Designing a minibinder for a MarR-type protein

The target is an HTH marR-type domain-containing protein from Actinomycetes.

Target sequence: MPDQSSRASAIADLMRAGRENSRLSMVFRYAIAERLGLTVSDLECLDYLADVDSATAGQIAERTNLTTGAVTSMLRRLQQAGYLTTERDPADRRRVIVTIRPERIPELERPYERFAERVGRLIEGYRVEEVMLLVRHFGRMQAMYLAELDRLRDEDTTQSA

Starting binder: MSRDVEIEDAYEEETEDGRYLVVFYRRRGRLKLAIINLDDPSEPPIVVSFPFAGGVYIERVRR

Modelled complex:
């Protein structure tokens, strides 16, 4: 039975907390990347590859929201740094298959590992129904971000044409 | 192609909506959390991931 003032205050608190969490998450990603001598996009690429083992350059472009040229430049740097290998697909020479070097994954995980474990313990402190609420909220936000990113890509394509 | 899965902790929790199994595990050394509805096995599990690129993301296992 909360009144409108109580609801408005709770929504304001949520929006403020969400904004600050987003800012700190970004700052943390840059700090990790700097420690590793990588860009945030490099980290996102390597994180994706650590999960799937290999991917096409096109899949990496979709995951990172980078242009084809930016992906090509990124992959060259990461290959030269010894994080991944590239090969042309024997079945389709237009495709480049990218494979992470698995022995490099532990060093990429190390700076983040303790934070991930602490977040896991934080989640253990919530009841399942509270976790389910968070899952629904973040799932809806993820869907909204993906839709908006698709819309922005369509605008870039239309404006560049 | 090794697929290493190592369970680190698992527990049941009863709620008004059902019984759930909460599993912390690692796949390829990467921490994951799964939430499984024990009273409705047809419901897809929820998986929470902790990527080193930052953030936490959640996915549902495809049927």
């Amino acid at each position: 039975m909360p009144d409108q003032s109580s609801r408005a205050s709770a929504i304001a608190d949520l929006m403020r907390a969400g904004r600050e969490n987003s800012r700190l998450s970004m700052v943390f990603r840059y700090a990790i990347a700097e420690r590793l001598g990588l860009t945030v996009s490099d980290l996102e690429c390597l994180d994706y590859l650590a999960d799937v083992d290999s991917a096409t350059a096109g899949q990496i472009a979709e995951r990172t929201n980078l242009t084809t040229g930016a992906v090509t430049s990124m992959l060259r740097r990461l290959q030269q740094a010894g994080y991944l290998t590239t090969e042309r697909d024997p079945a389709d020479r237009r495709r480049v298959i990218v494979t992470i070097r698995p022995e490099r994954i532990p060093e990429l995980e190390r700076p983040y590992e303790r934070f991930a474990e602490r977040v896991g313990r934080l989640i253990e402190g919530y009841r399942v129904e509270e976790v389910m609420l968070l899952v629904r909220h973040f799932g809806r936000m993820q869907a909204m971000y993906l839709a908006e990113l698709d819309r922005l890509r369509d605008e870039d394509t239309t404006q560049s044409a | 192609m090794s697929r290493d899965v190592e369970i680190e902790d698992a527990y049941e929790e009863e709620t008004e909506d059902g019984r759930y199994l909460v599993v912390f595990y690692r796949r390829r050394g990467r921490l994951k959390l799964a939430i499984i509805n024990l009273d409705d096995p047809s419901e897809p599990p929820i998986v929470v991931s902790f990527p080193f690129a930052g953030g936490v993301y959640i996915e549902r296992v495809r049927r």

Nothing here is measured in a lab: the structures and the effect of each swap are computed predictions.

1. Q: Binder F50 touches target A116, V119 and I123, while binder F52 sits in a pocket including target L46, L108 and Y112. What do the loop swaps F50→V and F52→Y do?
A: They give a predicted gain, making this mutant the current lead. V50 lets go of target I123, and Y52 reaches target I105. The pair may fit the surface better, though neither swap can be credited alone.

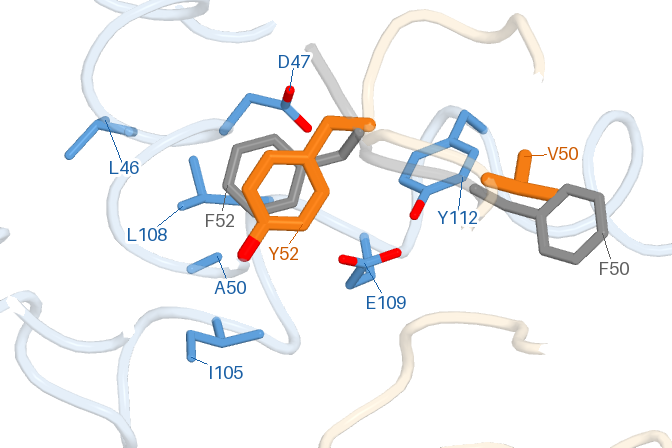
F52→Y and F50→V with target L46, I105, L108 and Y112; old side chains are gray, new ones orange and target residues blue. These views use one predicted model apiece and draw its polar contacts as dashes; the description keeps to bonds found in a majority of the models.

2. Q: Binder F24 lies against target G120, I123 and E124, and binder A53 against target R29. Binder V48 and S49 graze target V135 and D51, respectively. What about F24→W, V48→I, S49→R and A53→G?
A: This better predicted binder becomes the current lead. R49 forms salt bridges with target D47 and D51, W24 keeps the same neighbors, and I48 and G53 make only light contact. Charge pairing and a broader ring may both contribute.

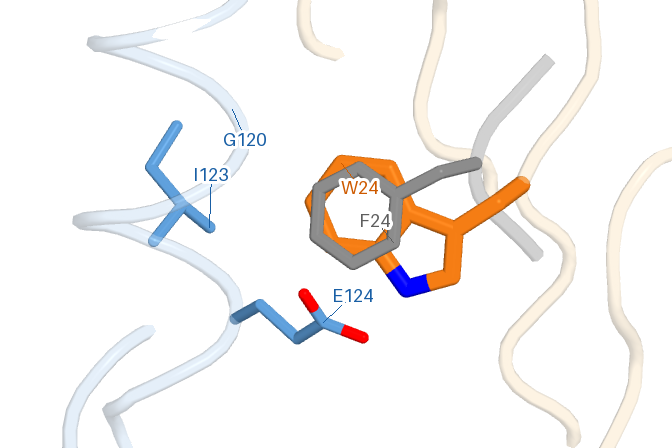
F24→W beside target G120, I123 and E124.

3. Q: Binder E13 hydrogen-bonds to the backbone of target V128, binder I46 meets target M132 and V135, and binder Y52 fills the pocket. How do E13→I, I46→L and Y52→V fare?
A: The predicted loss is large. The binder cannot be placed reliably, so its new contacts are unknown. Valine may be too small for the pocket, but the other swaps could share the blame.

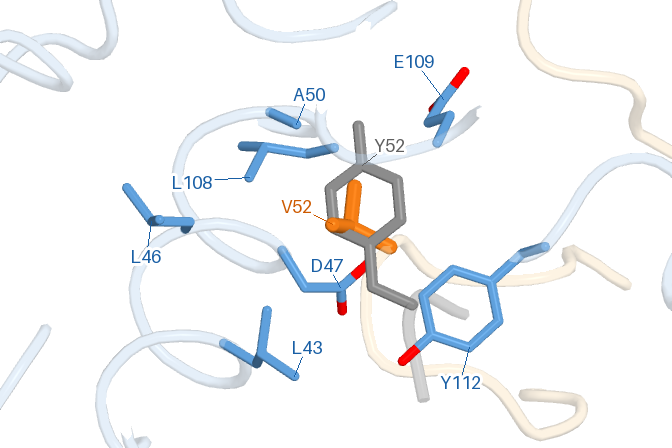
Y52→V with target L43, L46, L108 and Y112.

4. Q: Binder V50 touches target Y112, F115, A116 and V119, near the pocket holding binder Y52. What if V50→F and Y52→F restore the original pair?
A: The reversal is predicted to destabilize the complex. F50 regains target I123 but leaves F115, and binder F52 loses target L43. As in the first mutant, valine with tyrosine seems the better fit.

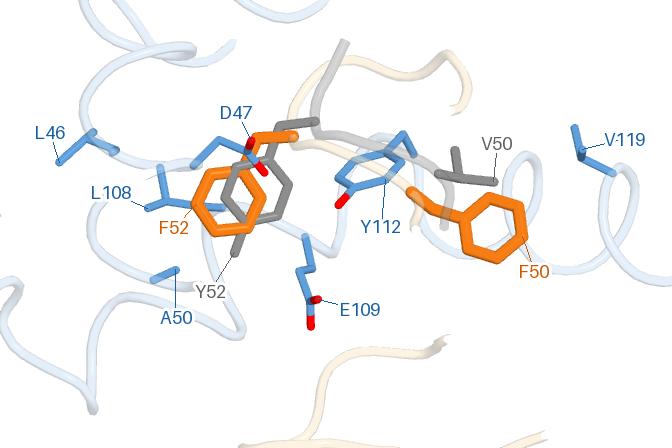
Y52→F and V50→F with target L46, Y112 and V119.

5. Q: Binder G29 has no stable contact, L31 and P51 only brush the target, and V50 rests on the patch around target A116. What follows from G29→W, L31→M, V50→F and P51→Y?
A: A much poorer predicted binder. W29 reaches target I105 and P106, and binder Y51 leans on target D47, which loses its salt bridge to binder R49. Binder Y52 leaves target L46 and A50, suggesting that the added bulk unseats the loop.

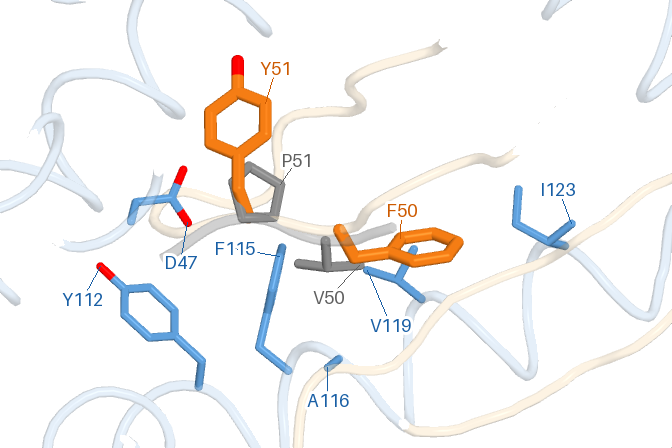
V50→F and P51→Y with target D47, A116, V119 and I123.

6. Q: Binder W24 covers target G120, I123 and E124, and binder Y52 occupies the pocket. What happens with W24→K and Y52→L?
A: There is a predicted loss. K24 forms a salt bridge with target E124 but gives up G120 and I123, while binder L52 fills less of the pocket. The charge pair apparently cannot replace the aromatic packing.

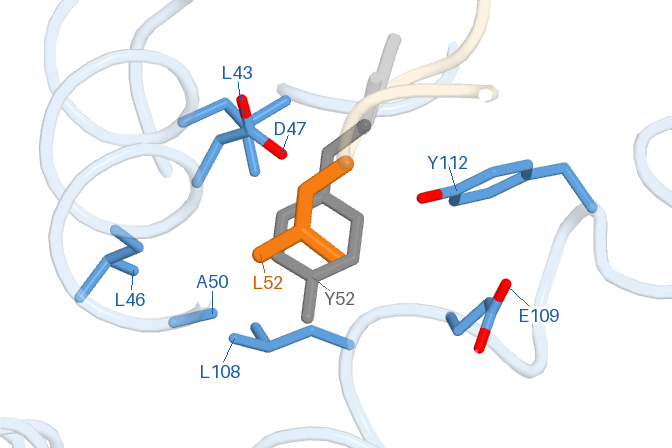
Y52→L among target L46, D47, L108 and E109.

7. Q: Binder D9 has no lasting contact, and V56 just skims target V119. What do D9→K and V56→L bring?
A: They are predicted to stabilize the complex and join the current lead. K9 pairs with target E124, and binder L56 reaches target I123. A positive charge plausibly suits that acidic neighbor, while the longer leucine adds nonpolar contact.

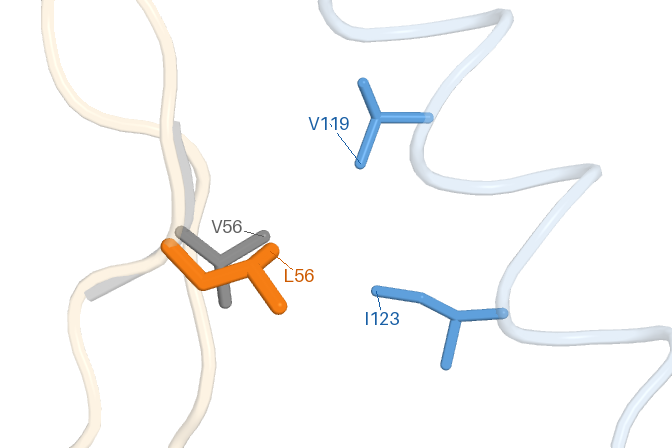
V56→L near target V119 and I123.

8. Q: Binder P45 makes no steady contact, while I46 touches target M132 and V135. How about P45→I and I46→V?
A: A predicted gain makes this the current lead. V46 keeps the same partners and I45 finds none, so contacts do not explain it. Replacing proline may favor a more regular strand.

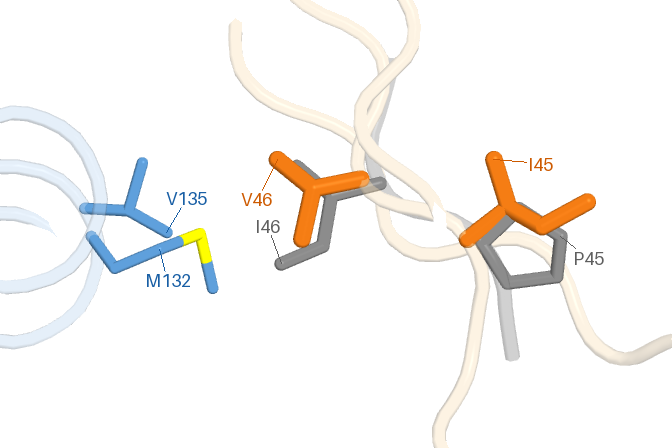
I46→V and P45→I with target M132 and V135.

9. Q: Binder W24, V46 and, lightly, I48 meet the surface spanning target I123 and V135. Binder Y52 now hydrogen-bonds to target E109. What do W24→F, V46→I, I48→V and Y52→F do?
A: Together they make a poorer predicted binder. F24 loses target G120 and I123, binder I46 loses target M132, and binder F52 loses target L43 and the E109 bond. These small losses probably add up.

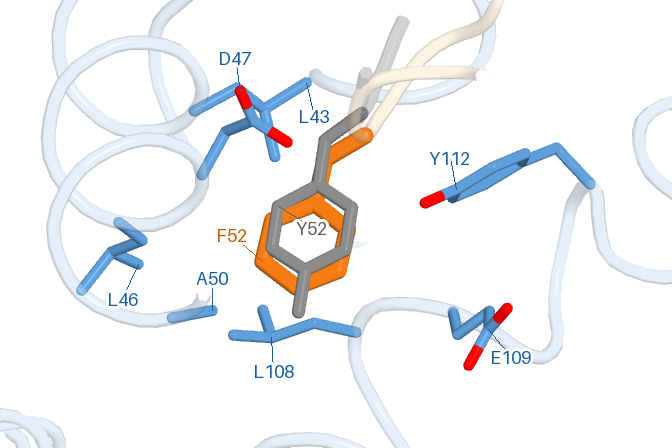
Y52→F with target L43, L108, E109 and Y112.

10. Q: Binder E16 has no regular partner, R27 bonds to target D51 and D53, and binder I35 touches target V131 and M132. What comes of E16→S, R27→H and I35→L?
A: A predicted gain, and all three enter the current lead. S16 hydrogen-bonds to target E129, binder H27 drops arginine's bonds, and L35 retains its partners. Neutral serine may approach the acidic target E129 more easily than glutamate can.

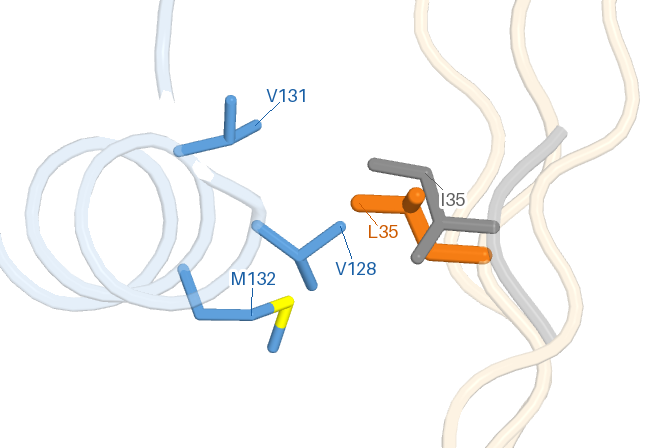
I35→L beside target V128, V131 and M132.

11. Q: Binder G54 grazes target F28, R29 and F115, and binder I58 rests on target V135 and F138. What is the effect of G54→K and I58→Q?
A: They are predicted to destabilize the complex greatly. The binder shifts, with K54 pairing with target D47 and binder Q58 leaving target F138. The loop may need a small glycine, or position 58 a nonpolar side chain.

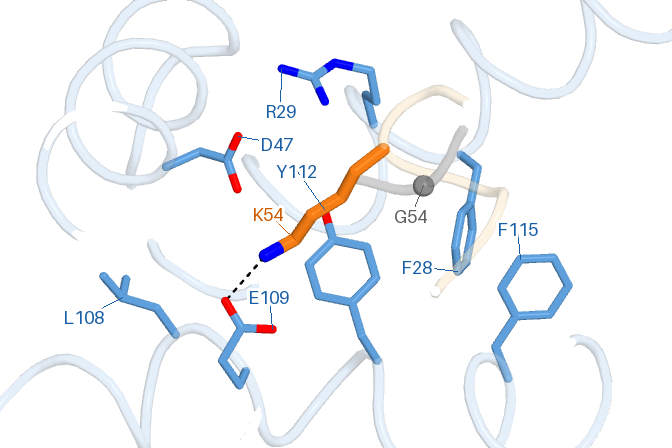
G54→K with target F28, R29, D47 and F115.

12. Q: Binder S16 hydrogen-bonds to target E129, and binder R30 forms a salt bridge with target D47. What about S16→Q and R30→L?
A: The prediction is essentially unchanged, and the current lead stays. Q16 keeps the backbone hydrogen bond, while L30 settles against target A50, D51 and Y112. New packing may offset the lost polar contacts.

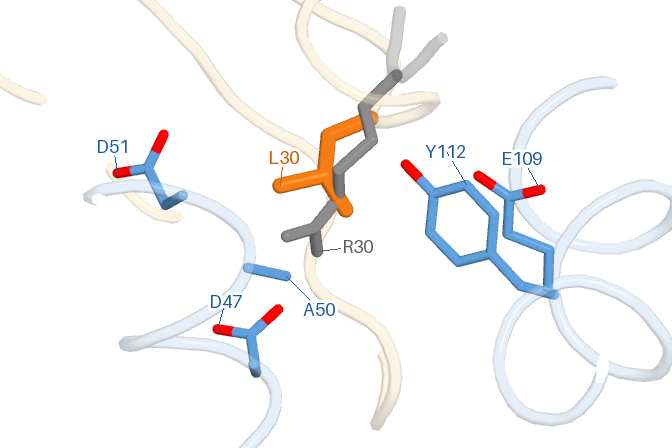
R30→L near target D47, A50, D51 and Y112.

13. Q: Binder K9 pairs with target E124, and binder R49 with target D47 and D51. Binder L31 skims the surface, and Y52 holds the pocket. How do K9→R, L31→F, R49→P and Y52→W fare?
A: They cause a large predicted loss. R9 keeps its bridge and F31 stays peripheral, but P49 loses contact and W52 gives up tyrosine's backbone bonds to target D47 and Y112. Proline removes a charge and may distort the strand, though its share is not isolated.

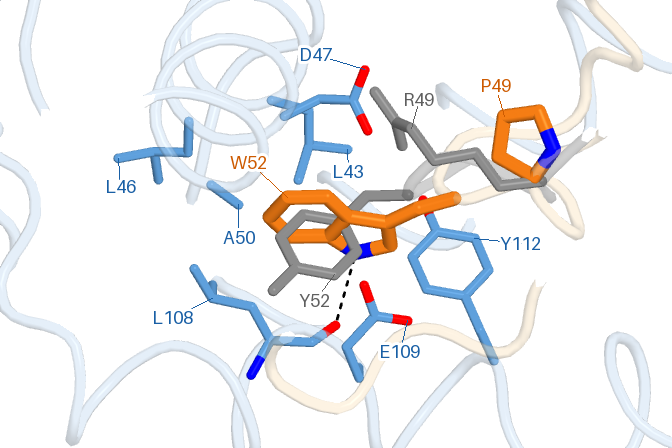
Y52→W and R49→P with target L46, D47 and Y112.

14. Q: Binder R26 pairs with target E117, and binder L35 lies against target V131 and M132. What happens with R26→Y and L35→D?
A: Predicted binding falls sharply. Y26 has no stable partner, and D35 hardly reaches the target. Losing a salt bridge and putting a charge beside a nonpolar patch are both plausible costs.

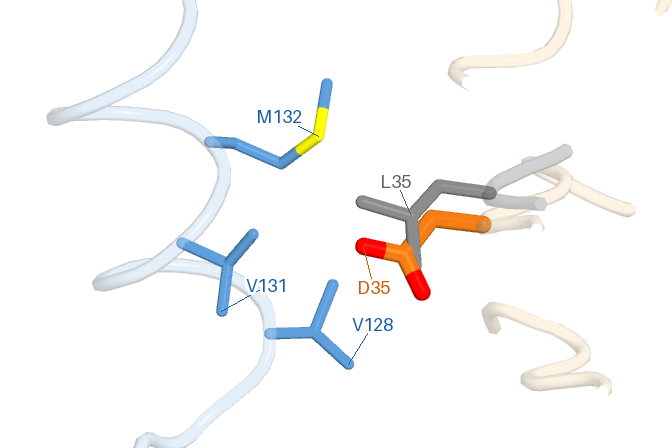
L35→D beside target V128, V131 and M132.

15. Q: Binder Y57 brushes target R63, and binder I58 meets target V135 and F138. What do Y57→W and I58→Y do?
A: The mutant is a poorer predicted binder. W57 remains marginal, while Y58 trades target F138 for G139. Binder Y52 also loses target L43 and L46, so the larger rings may disturb how the binder sits.

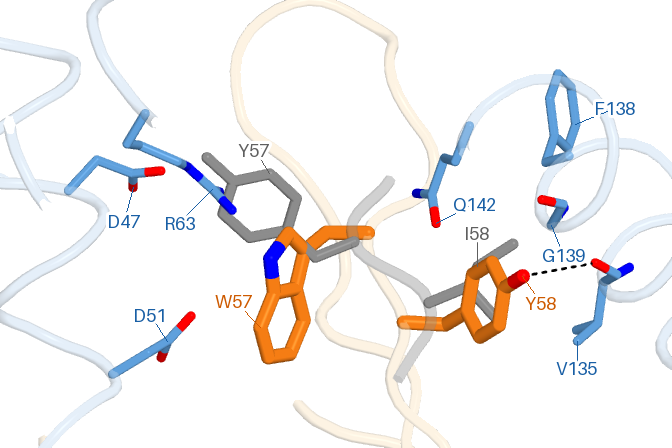
I58→Y and Y57→W with target R63, V135, F138 and G139.

16. Q: Binder R30 bonds to target D47, and binder P51 lightly touches target D47 and Y112. What follows from R30→D and P51→I?
A: A predicted loss. I51 presses against target D47, while binder D30 loses the salt bridge and sits near target E109. Repulsion is a likely contributor, since uncharged leucine was tolerated at position 30 in mutant 12.

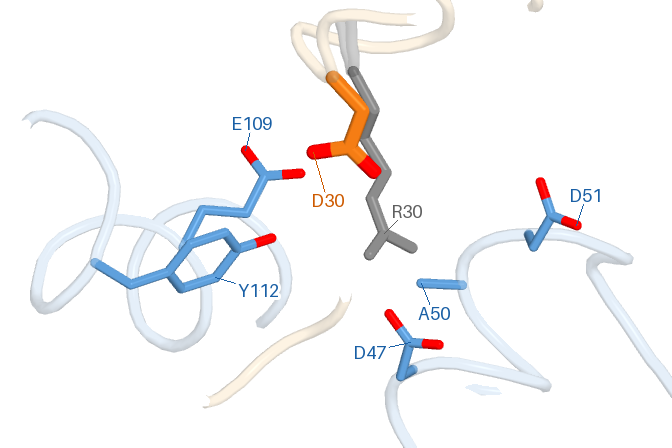
R30→D near target D47, D51 and E109.

17. Q: Binder H27 grazes target D51, and binder Y52 sits in the pocket. How about H27→R and Y52→F?
A: Predicted binding is about level, so neither swap is kept. R27 recovers its bonds to target D51 and D53, and binder F52 retains the pocket except for target L43. The hydroxyl may matter little, or arginine may compensate.

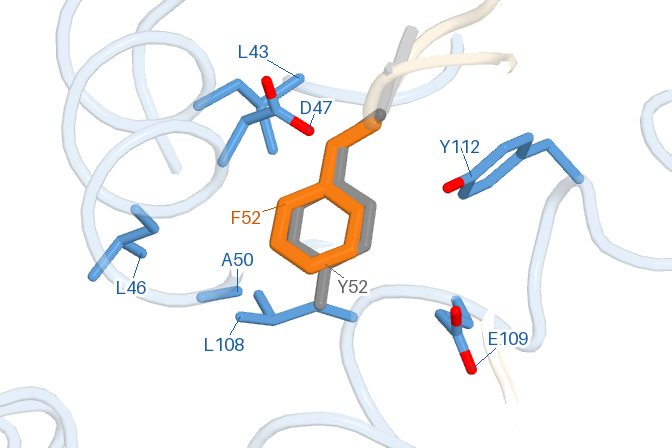
Y52→F among target L43, L46, E109 and Y112.

18. Q: Binder E13 hydrogen-bonds to the backbone of target V128, and binder G53 lies close to target F28, R29 and L43. What comes of E13→K and G53→S?
A: The pair is predicted to destabilize the complex substantially. K13 loses the hydrogen bond, S53 engages target R29, and binder Y52 leaves target L43. Even serine may crowd this loop, although the missing bond could also matter.

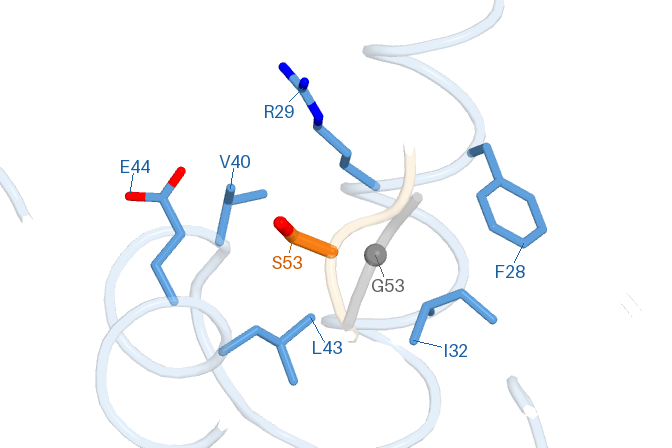
G53→S with target F28, R29, I32 and L43.

19. Q: Binder L35 touches target V131 and M132, and binder Y52 fills the pocket. What do L35→I and Y52→W bring?
A: A predicted loss, leaving the current lead in place. I35 keeps its partners, and W52 adds target I100, I105 and a hydrogen bond to E109. These richer contacts do not explain the result.

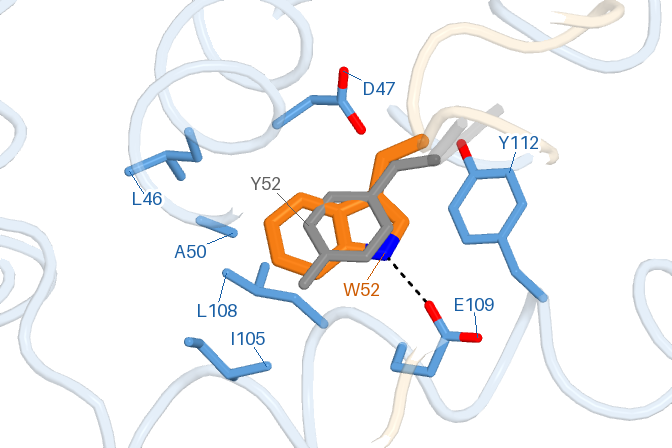
Y52→W with target I105, L108, E109 and Y112.

The best design is mutant 10, which also carries the swaps from mutants 1, 2, 7 and 8. It is a far better predicted binder than the start, with a confidently modelled interface.

Final binder: MSRDVEIEKAYEEETSDGRYLVVWYRHRGRLKLALINLDDPSEPIVVIRVPYGGGLYIERVRR

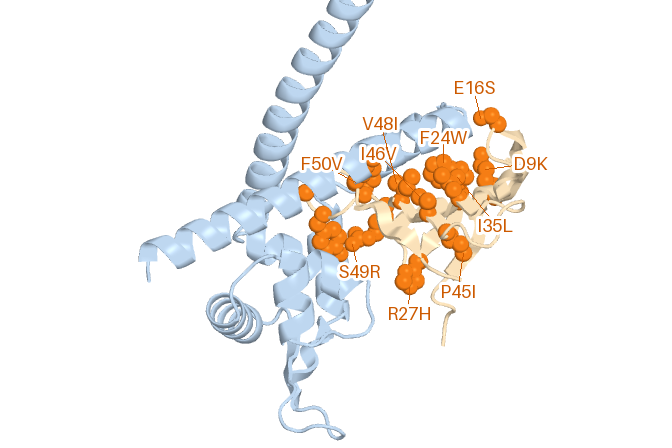
The final complex, with the target pale blue, the binder pale orange and side chains that differ from the start as orange spheres.

What does this target want? The predictions favor an aromatic ring at binder position 52, in the pocket lined by target L43, L46, L108 and Y112. Tyrosine serves well and phenylalanine can be tolerated, while every mutant with valine, leucine or tryptophan there fares worse. Around it, they favor a compact binder loop with V50, P51, G53 and G54.

They also favor nonpolar cover along the target's helices: binder W24 and L56 near target I123, and binder L35, V46 and I58 across target V131, M132, V135 and F138. Positive side chains suit the acidic surface, with binder K9 facing target E124, binder R26 facing target E117, and binder R30, K32 and R49 around target D47 and D51. Binder E13 and S16 add hydrogen bonds at target V128 and E129.

The binder features to avoid appear to be acids at 30 or 35, proline at 49, extra bulk in the loop around 52, and polar or large side chains at 58. Because every mutant combines swaps, each of these preferences remains an inference.